Client: The target is P. aerophilum family 453, from Pyrobaculum aerophilum: MCLTSDSVLKFYEELDAPLKLLIHYRLKAKFGKSFQEIVSEDPHNVYKALSEALGVHNAELFLHMLYNWLIKKNCATELKYVEMFLGKNLAVGAS

The starting nanobody, numbered sequentially, is: EVQLVESGGGVVQPGGSLRLSCVASRITIRTNIMAWYRQTPGNQRDWLATIDVDGNGYYADSVKGRFTVSRDNAKNTVYLQMNSLRPEDTALYYCRDLFEDYWGQGTLVTVSS

The predicted pose of the binder on its target:
Amino acid sequence: MCLTSDSVLKFYEELDAPLKLLIHYRLKAKFGKSFQEIVSEDPHNVYKALSEALGVHNAELFLHMLYNWLIKKNCATELKYVEMFLGKNLAVGAS
Amino acid sequence: EVQLVESGGGVVQPGGSLRLSCVASRITIRTNIMAWYRQTPGNQRDWLATIDVDGNGYYADSVKGRFTVSRDNAKNTVYLQMNSLRPEDTALYYCRDLFEDYWGQGTLVTVSS
């Protein structure tokens, strides 16, 4: 399965430095955790964490960027599976 | 189509100040993360500053304390206030929508005595 915590972490590491640095600083400020820590603990918390750290608009863009990256890596998936994996539209706790 | 247009560049003496503007069209910047870069001939674009959706600024060490990024969402505009300018600040300055990856055309800043 190509949609995994490891592929999400690889996508994050491939982001350009200013974007990666901003995400790091905002998550540390809001949660005391790195992006890698949040993904490793439970990827279903990622969407909510990004929404609180960056705003909903940019959390949505992150999901679309990841989806497009997975497609370019020949990962057969759909945006809705990326959303579910990272916790968008889950019941209580989804943001 | 989305456009980012920088302005406010010019010639200024060392120690002087300039304020650059970046006006967006076809998008609203209220929810967007915006950044400033600069480029000298033969070099890659260097990141200078980012402004997040809450209005917090983040800066490269080379400009921290001298440059301030800000936004006016009503005017759909991001600013870069540049103080204590030095000859090494001479460059073409760009704004960028960091997540959408839109870039402006650049505005030239020349710092010379």

Consultant: All structures and outcomes here come from comparing computed models, and none is measured.

Client: What does Asp54Phe in the binder's CDR2 do?

Consultant: It gives a large predicted gain. Asp54 forms a salt bridge with the target's Arg26, whereas the phenyl ring lies against Arg26, Ala53 and Leu54. Covering this nonpolar surface seems worth more than the charge pair, perhaps because the binder's Asp52 also pairs with Arg26. This mutant becomes the parent.

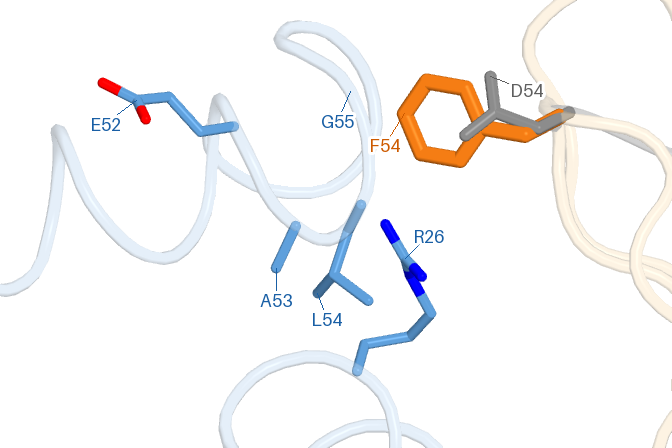
Asp54Phe beside target Arg26, Ala53 and Leu54, with the old side chain gray, the new one orange and target residues blue. The close-ups each come from a single predicted structure, whose polar contacts are dashed; the text goes by what most predictions agree on, which may be fewer bonds.

Client: And Ile33Thr, in CDR1?

Consultant: The modelled interface deteriorates sharply. Ile33 touches target Leu22, Leu54 and Asn58. Threonine keeps Leu22 and hydrogen-bonds to Asn58, but loses Leu54, and the backbone of binder Thr31 loses its own bond to Asn58. The new polar contact apparently cannot repay those losses.

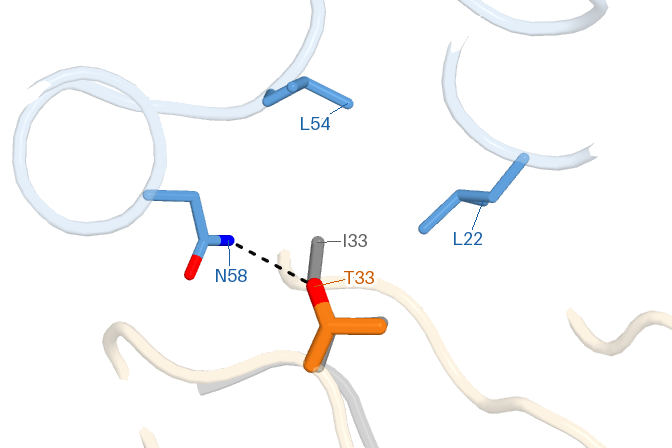
Ile33Thr with target Leu22, Leu54 and Asn58.

Client: How does Phe99Ala in CDR3 fare?

Consultant: It comes out far behind in the prediction. Phe99 sits among target Leu19, Leu54, Asn58 and Leu61. With alanine, the binder docks differently and residue 99 meets target Met84 instead. A methyl group is probably too small to anchor the loop in the original patch.

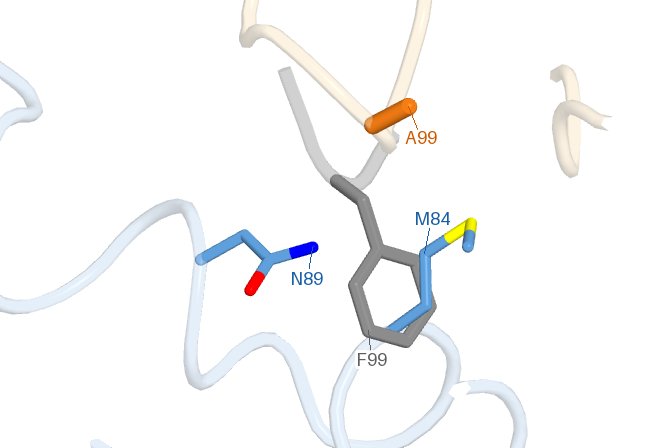
Phe99Ala with target Met84 and Asn89, the old binder laid onto the new pose.

Client: What about Tyr58Gln, in CDR2?

Consultant: Predicted affinity is much lower. Tyrosine rests against target Leu22, Tyr25 and Arg26, while glutamine reaches only the first two. Binder Ile33 also loses target Leu54. The broad ring likely covers this helix better than a flexible amide does.

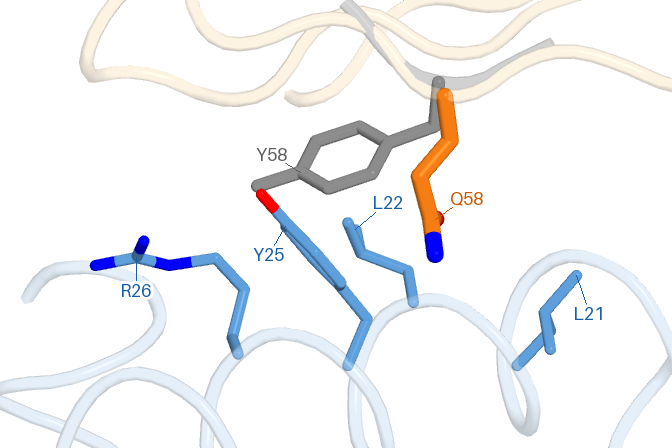
Tyr58Gln with target Leu22, Tyr25 and Arg26.

Client: What happens with Phe99Ile?

Consultant: That is a large predicted loss. The ring's contacts with the target's leucines and Asn58 give way to no reliable placement of the binder. Being hydrophobic is evidently insufficient, and isoleucine, shorter and branched near the backbone, may be the wrong shape.

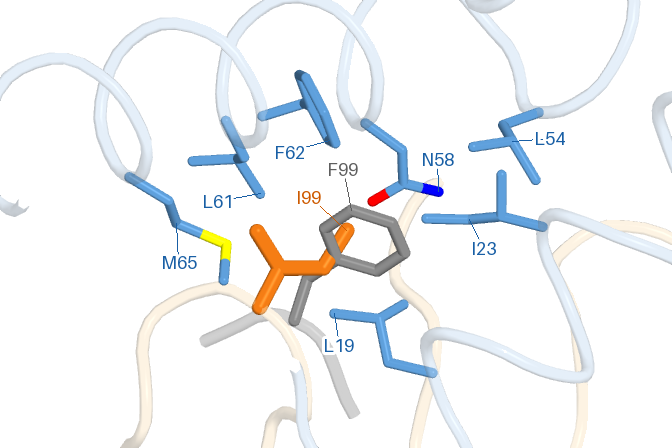
Phe99Ile with target Leu19, Leu54, Asn58 and Leu61.

Client: And Phe99Tyr?

Consultant: This mutant is far less likely to bind, by the model, and its position on the target is uncertain. Tyrosine adds only a hydroxyl, but the leucine-lined site may offer it neither room nor a hydrogen-bond partner.

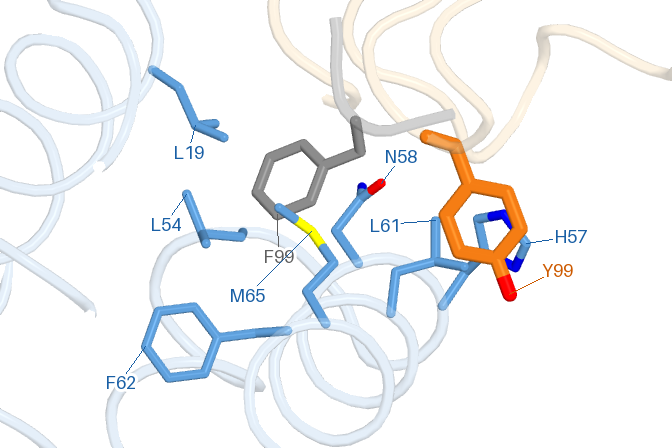
Phe99Tyr laid onto the parent's pose, with target Leu19, Leu54, Asn58 and Leu61.

Client: Back in CDR2, what does Asp52Gly do?

Consultant: The prediction puts it far behind. Glycine removes the parent's salt bridge to target Arg26, and no convincing complex emerges. That charge pair probably matters, though glycine could also loosen the loop.

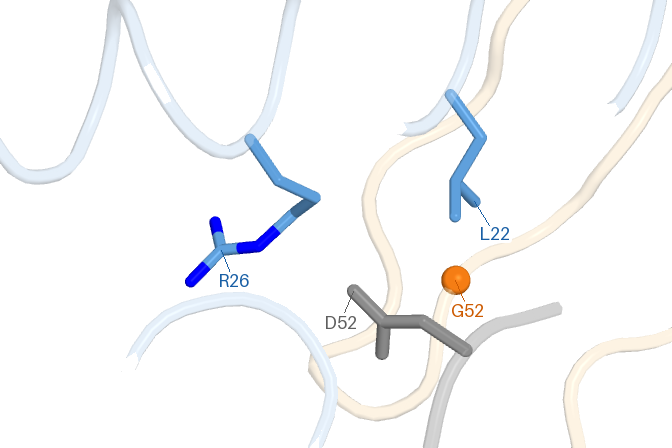
Asp52Gly with target Leu22 and Arg26.

Client: How about Glu100Thr, in CDR3?

Consultant: Predicted affinity is essentially unchanged. Glu100 lies against target Leu61, and threonine makes no lasting contact, which suggests this position contributes little. The parent keeps its glutamate.

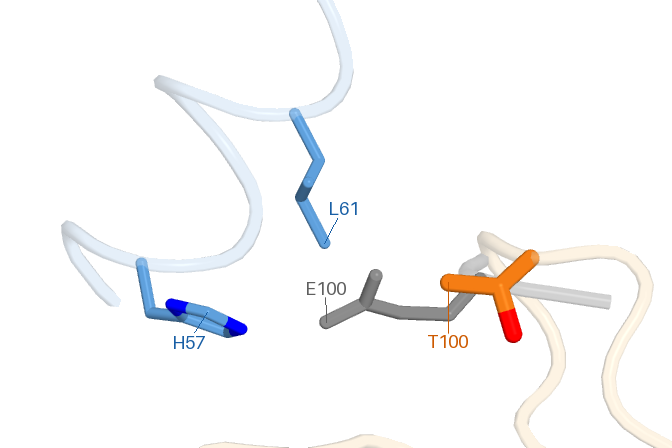
Glu100Thr with target His57 and Leu61.

Client: What is the result for Ile33Asp?

Consultant: The modelled interface deteriorates badly. Where isoleucine fits against target Leu22, Leu54 and Asn58, aspartate leaves the binder without a dependable pose. Burying a charge beside leucines is costly, and together with the threonine mutant this points to a need for nonpolar bulk.

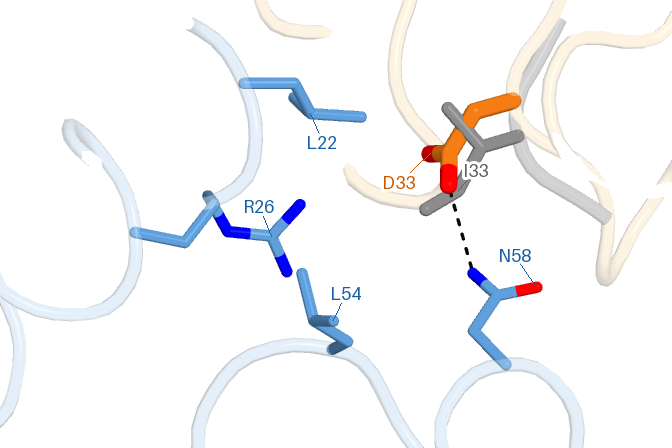
Ile33Asp with target Leu22, Leu54 and Asn58.

Client: And Phe99His?

Consultant: It brings a large predicted loss. The binder shifts, and histidine touches target Met84 and makes a backbone hydrogen bond with Asn89. Its smaller, polar ring seems a poor match for the leucines that surround phenylalanine.

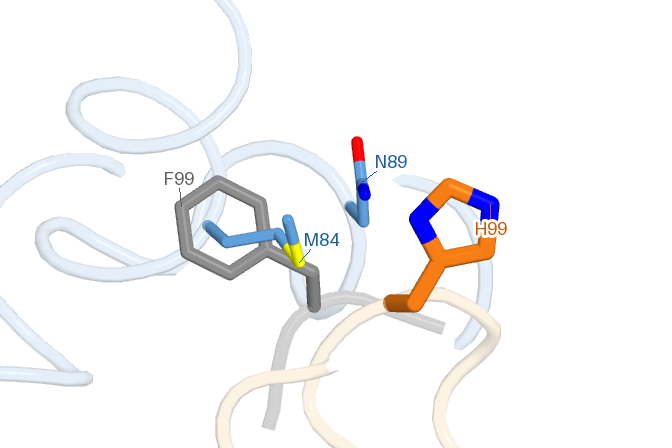
Phe99His with target Met84 and Asn89, the old binder laid onto the new pose.

Client: What does Arg96Phe do in CDR3?

Consultant: Predicted affinity is far lower. Arg96 forms a salt bridge with Asp16 in a target loop. Phenylalanine has no charge to offer that carboxylate, which may be why the model cannot settle on a complex.

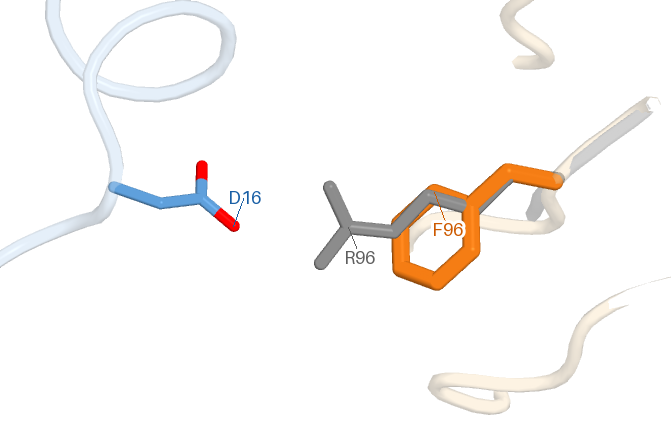
Arg96Phe laid onto the parent's pose, with target Asp16.

Client: And Arg96Tyr?

Consultant: It too comes out far behind in the prediction, with no trustworthy pose. A hydroxyl can in principle hydrogen-bond to target Asp16, but it does not stand in for arginine here. Both mutants suggest a need for positive charge, although ring bulk could also be at fault.

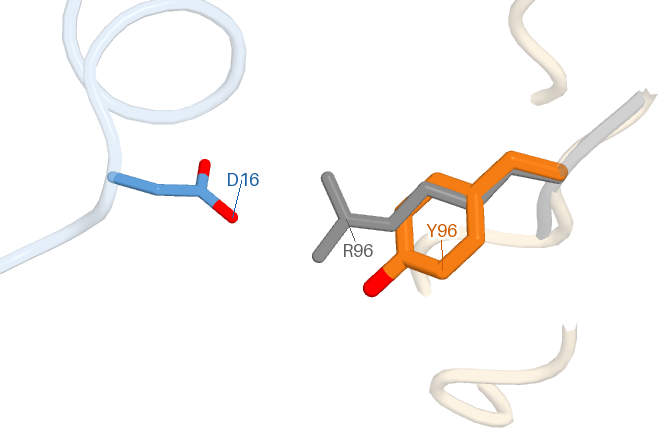
Arg96Tyr laid onto the parent's pose, with target Asp16.

Client: How does Leu98Thr, in the same loop, turn out?

Consultant: By the model, it is much less likely to bind. Leu98 covers target Pro18 and Leu19, and with threonine the docking becomes uncertain. A shorter, more polar side chain presumably leaves that hydrophobic surface poorly covered.

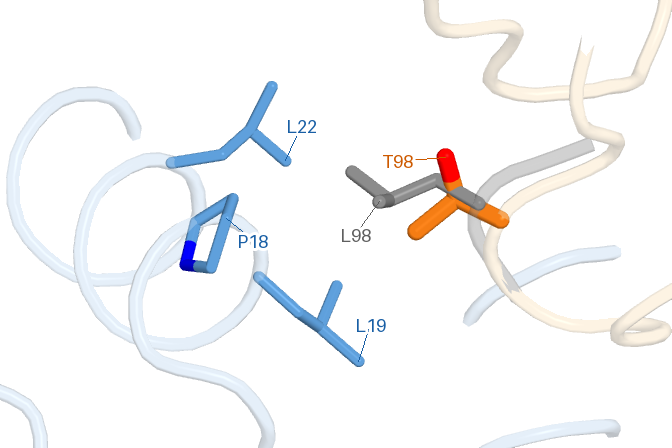
Leu98Thr with target Pro18 and Leu19.

Client: What about Val53Ile, in CDR2?

Consultant: The modelled interface improves. Valine only grazes target Leu54, Gly55 and Asn58, while isoleucine sits firmly against Leu54. The extra carbon appears to close a small gap. This mutant, carrying Ile53 and Phe54, is now the parent.

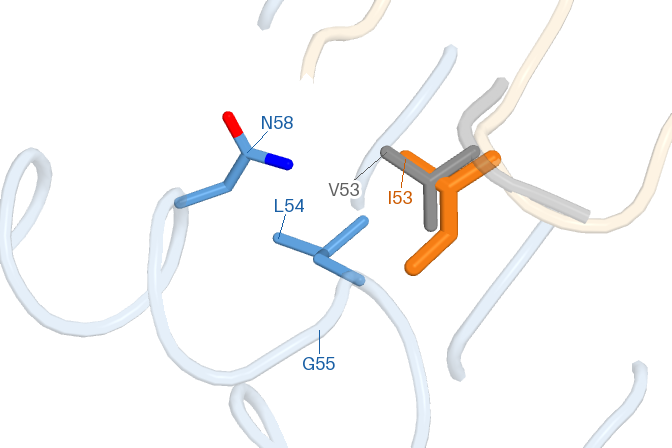
Val53Ile with target Leu54, Gly55 and Asn58.

Client: What does Phe99Met do on that parent?

Consultant: It yields a predicted gain. Methionine keeps the ring's contacts with target Leu19, Asn58 and Leu61, gives up Ile23 and Leu54, and reaches Phe62. Nearby, binder Phe54 picks up target Leu54 as Ile33 loses it, binder Thr50 loses target Leu22, and Glu100 loses a hydrogen bond to target His57.

That mixed exchange does not explain the gain by itself. Plausibly, a long, flexible, nonpolar chain adapts to the site in a way that alanine, isoleucine, tyrosine and histidine cannot, though those mutants lack Ile53. Met99 is carried forward.

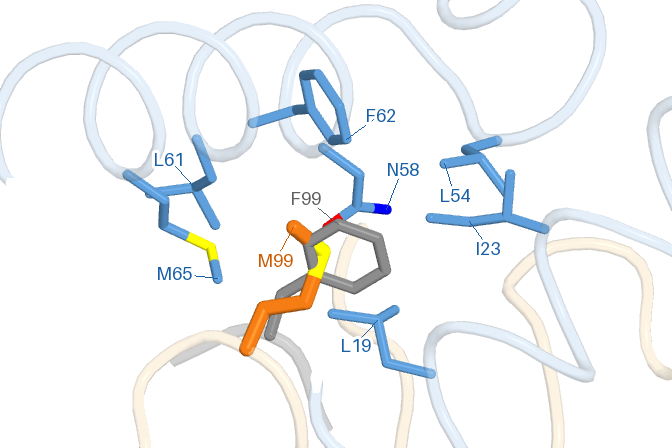
Phe99Met with target Leu19, Ile23, Leu54, Asn58, Leu61 and Phe62.

Client: And Ile53Tyr?

Consultant: Predicted affinity is lower. Tyrosine keeps target Leu54 and adds Gly55. Binder Thr50 regains target Leu22 and Met99 reaches target Met65, while Trp47 in the binder's framework loses target Leu21. The contacts give no clear cause, but the larger ring may nudge the binder out of its fit. Ile53 stays.

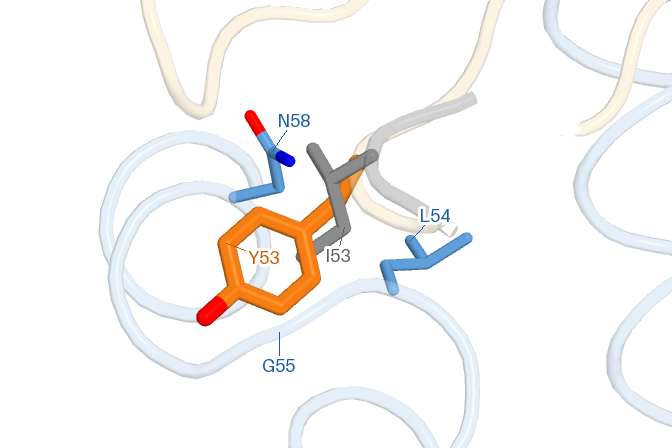
Ile53Tyr with target Leu54, Gly55 and Asn58.

Client: Which design is best overall?

Consultant: The one combining Val53Ile, Asp54Phe and Phe99Met, which has a confidently modelled interface and comes out far ahead of the start in the prediction: EVQLVESGGGVVQPGGSLRLSCVASRITIRTNIMAWYRQTPGNQRDWLATIDIFGNGYYADSVKGRFTVSRDNAKNTVYLQMNSLRPEDTALYYCRDLMEDYWGQGTLVTVSS

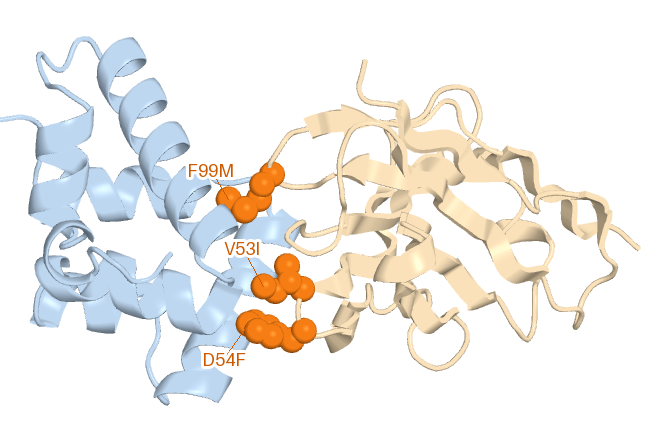
The whole final complex, with the target pale blue, the binder pale orange and the substituted side chains as orange spheres.

Client: What does this target want from a binder?

Consultant: The predictions favor nonpolar coverage of its helices, supported by two salt bridges. In CDR3, that means Leu98 over target Pro18 and Leu19, and methionine, or less favorably phenylalanine, at 99 against target Leu19, Asn58 and Leu61. Binder Ile33 and the ring of Tyr58 share target Leu22, while Ile53 and Phe54 cover target Leu54. The favored charge pairs are binder Asp52 with target Arg26 and binder Arg96 with target Asp16. Position 100 appears more forgiving.

The predictions disfavor breaking either salt bridge, putting small polar residues at 33 or 98, replacing the ring at 58 with glutamine, or enlarging 53 to tyrosine. At 99, they argue against side chains that are tiny, branched near the backbone or polar.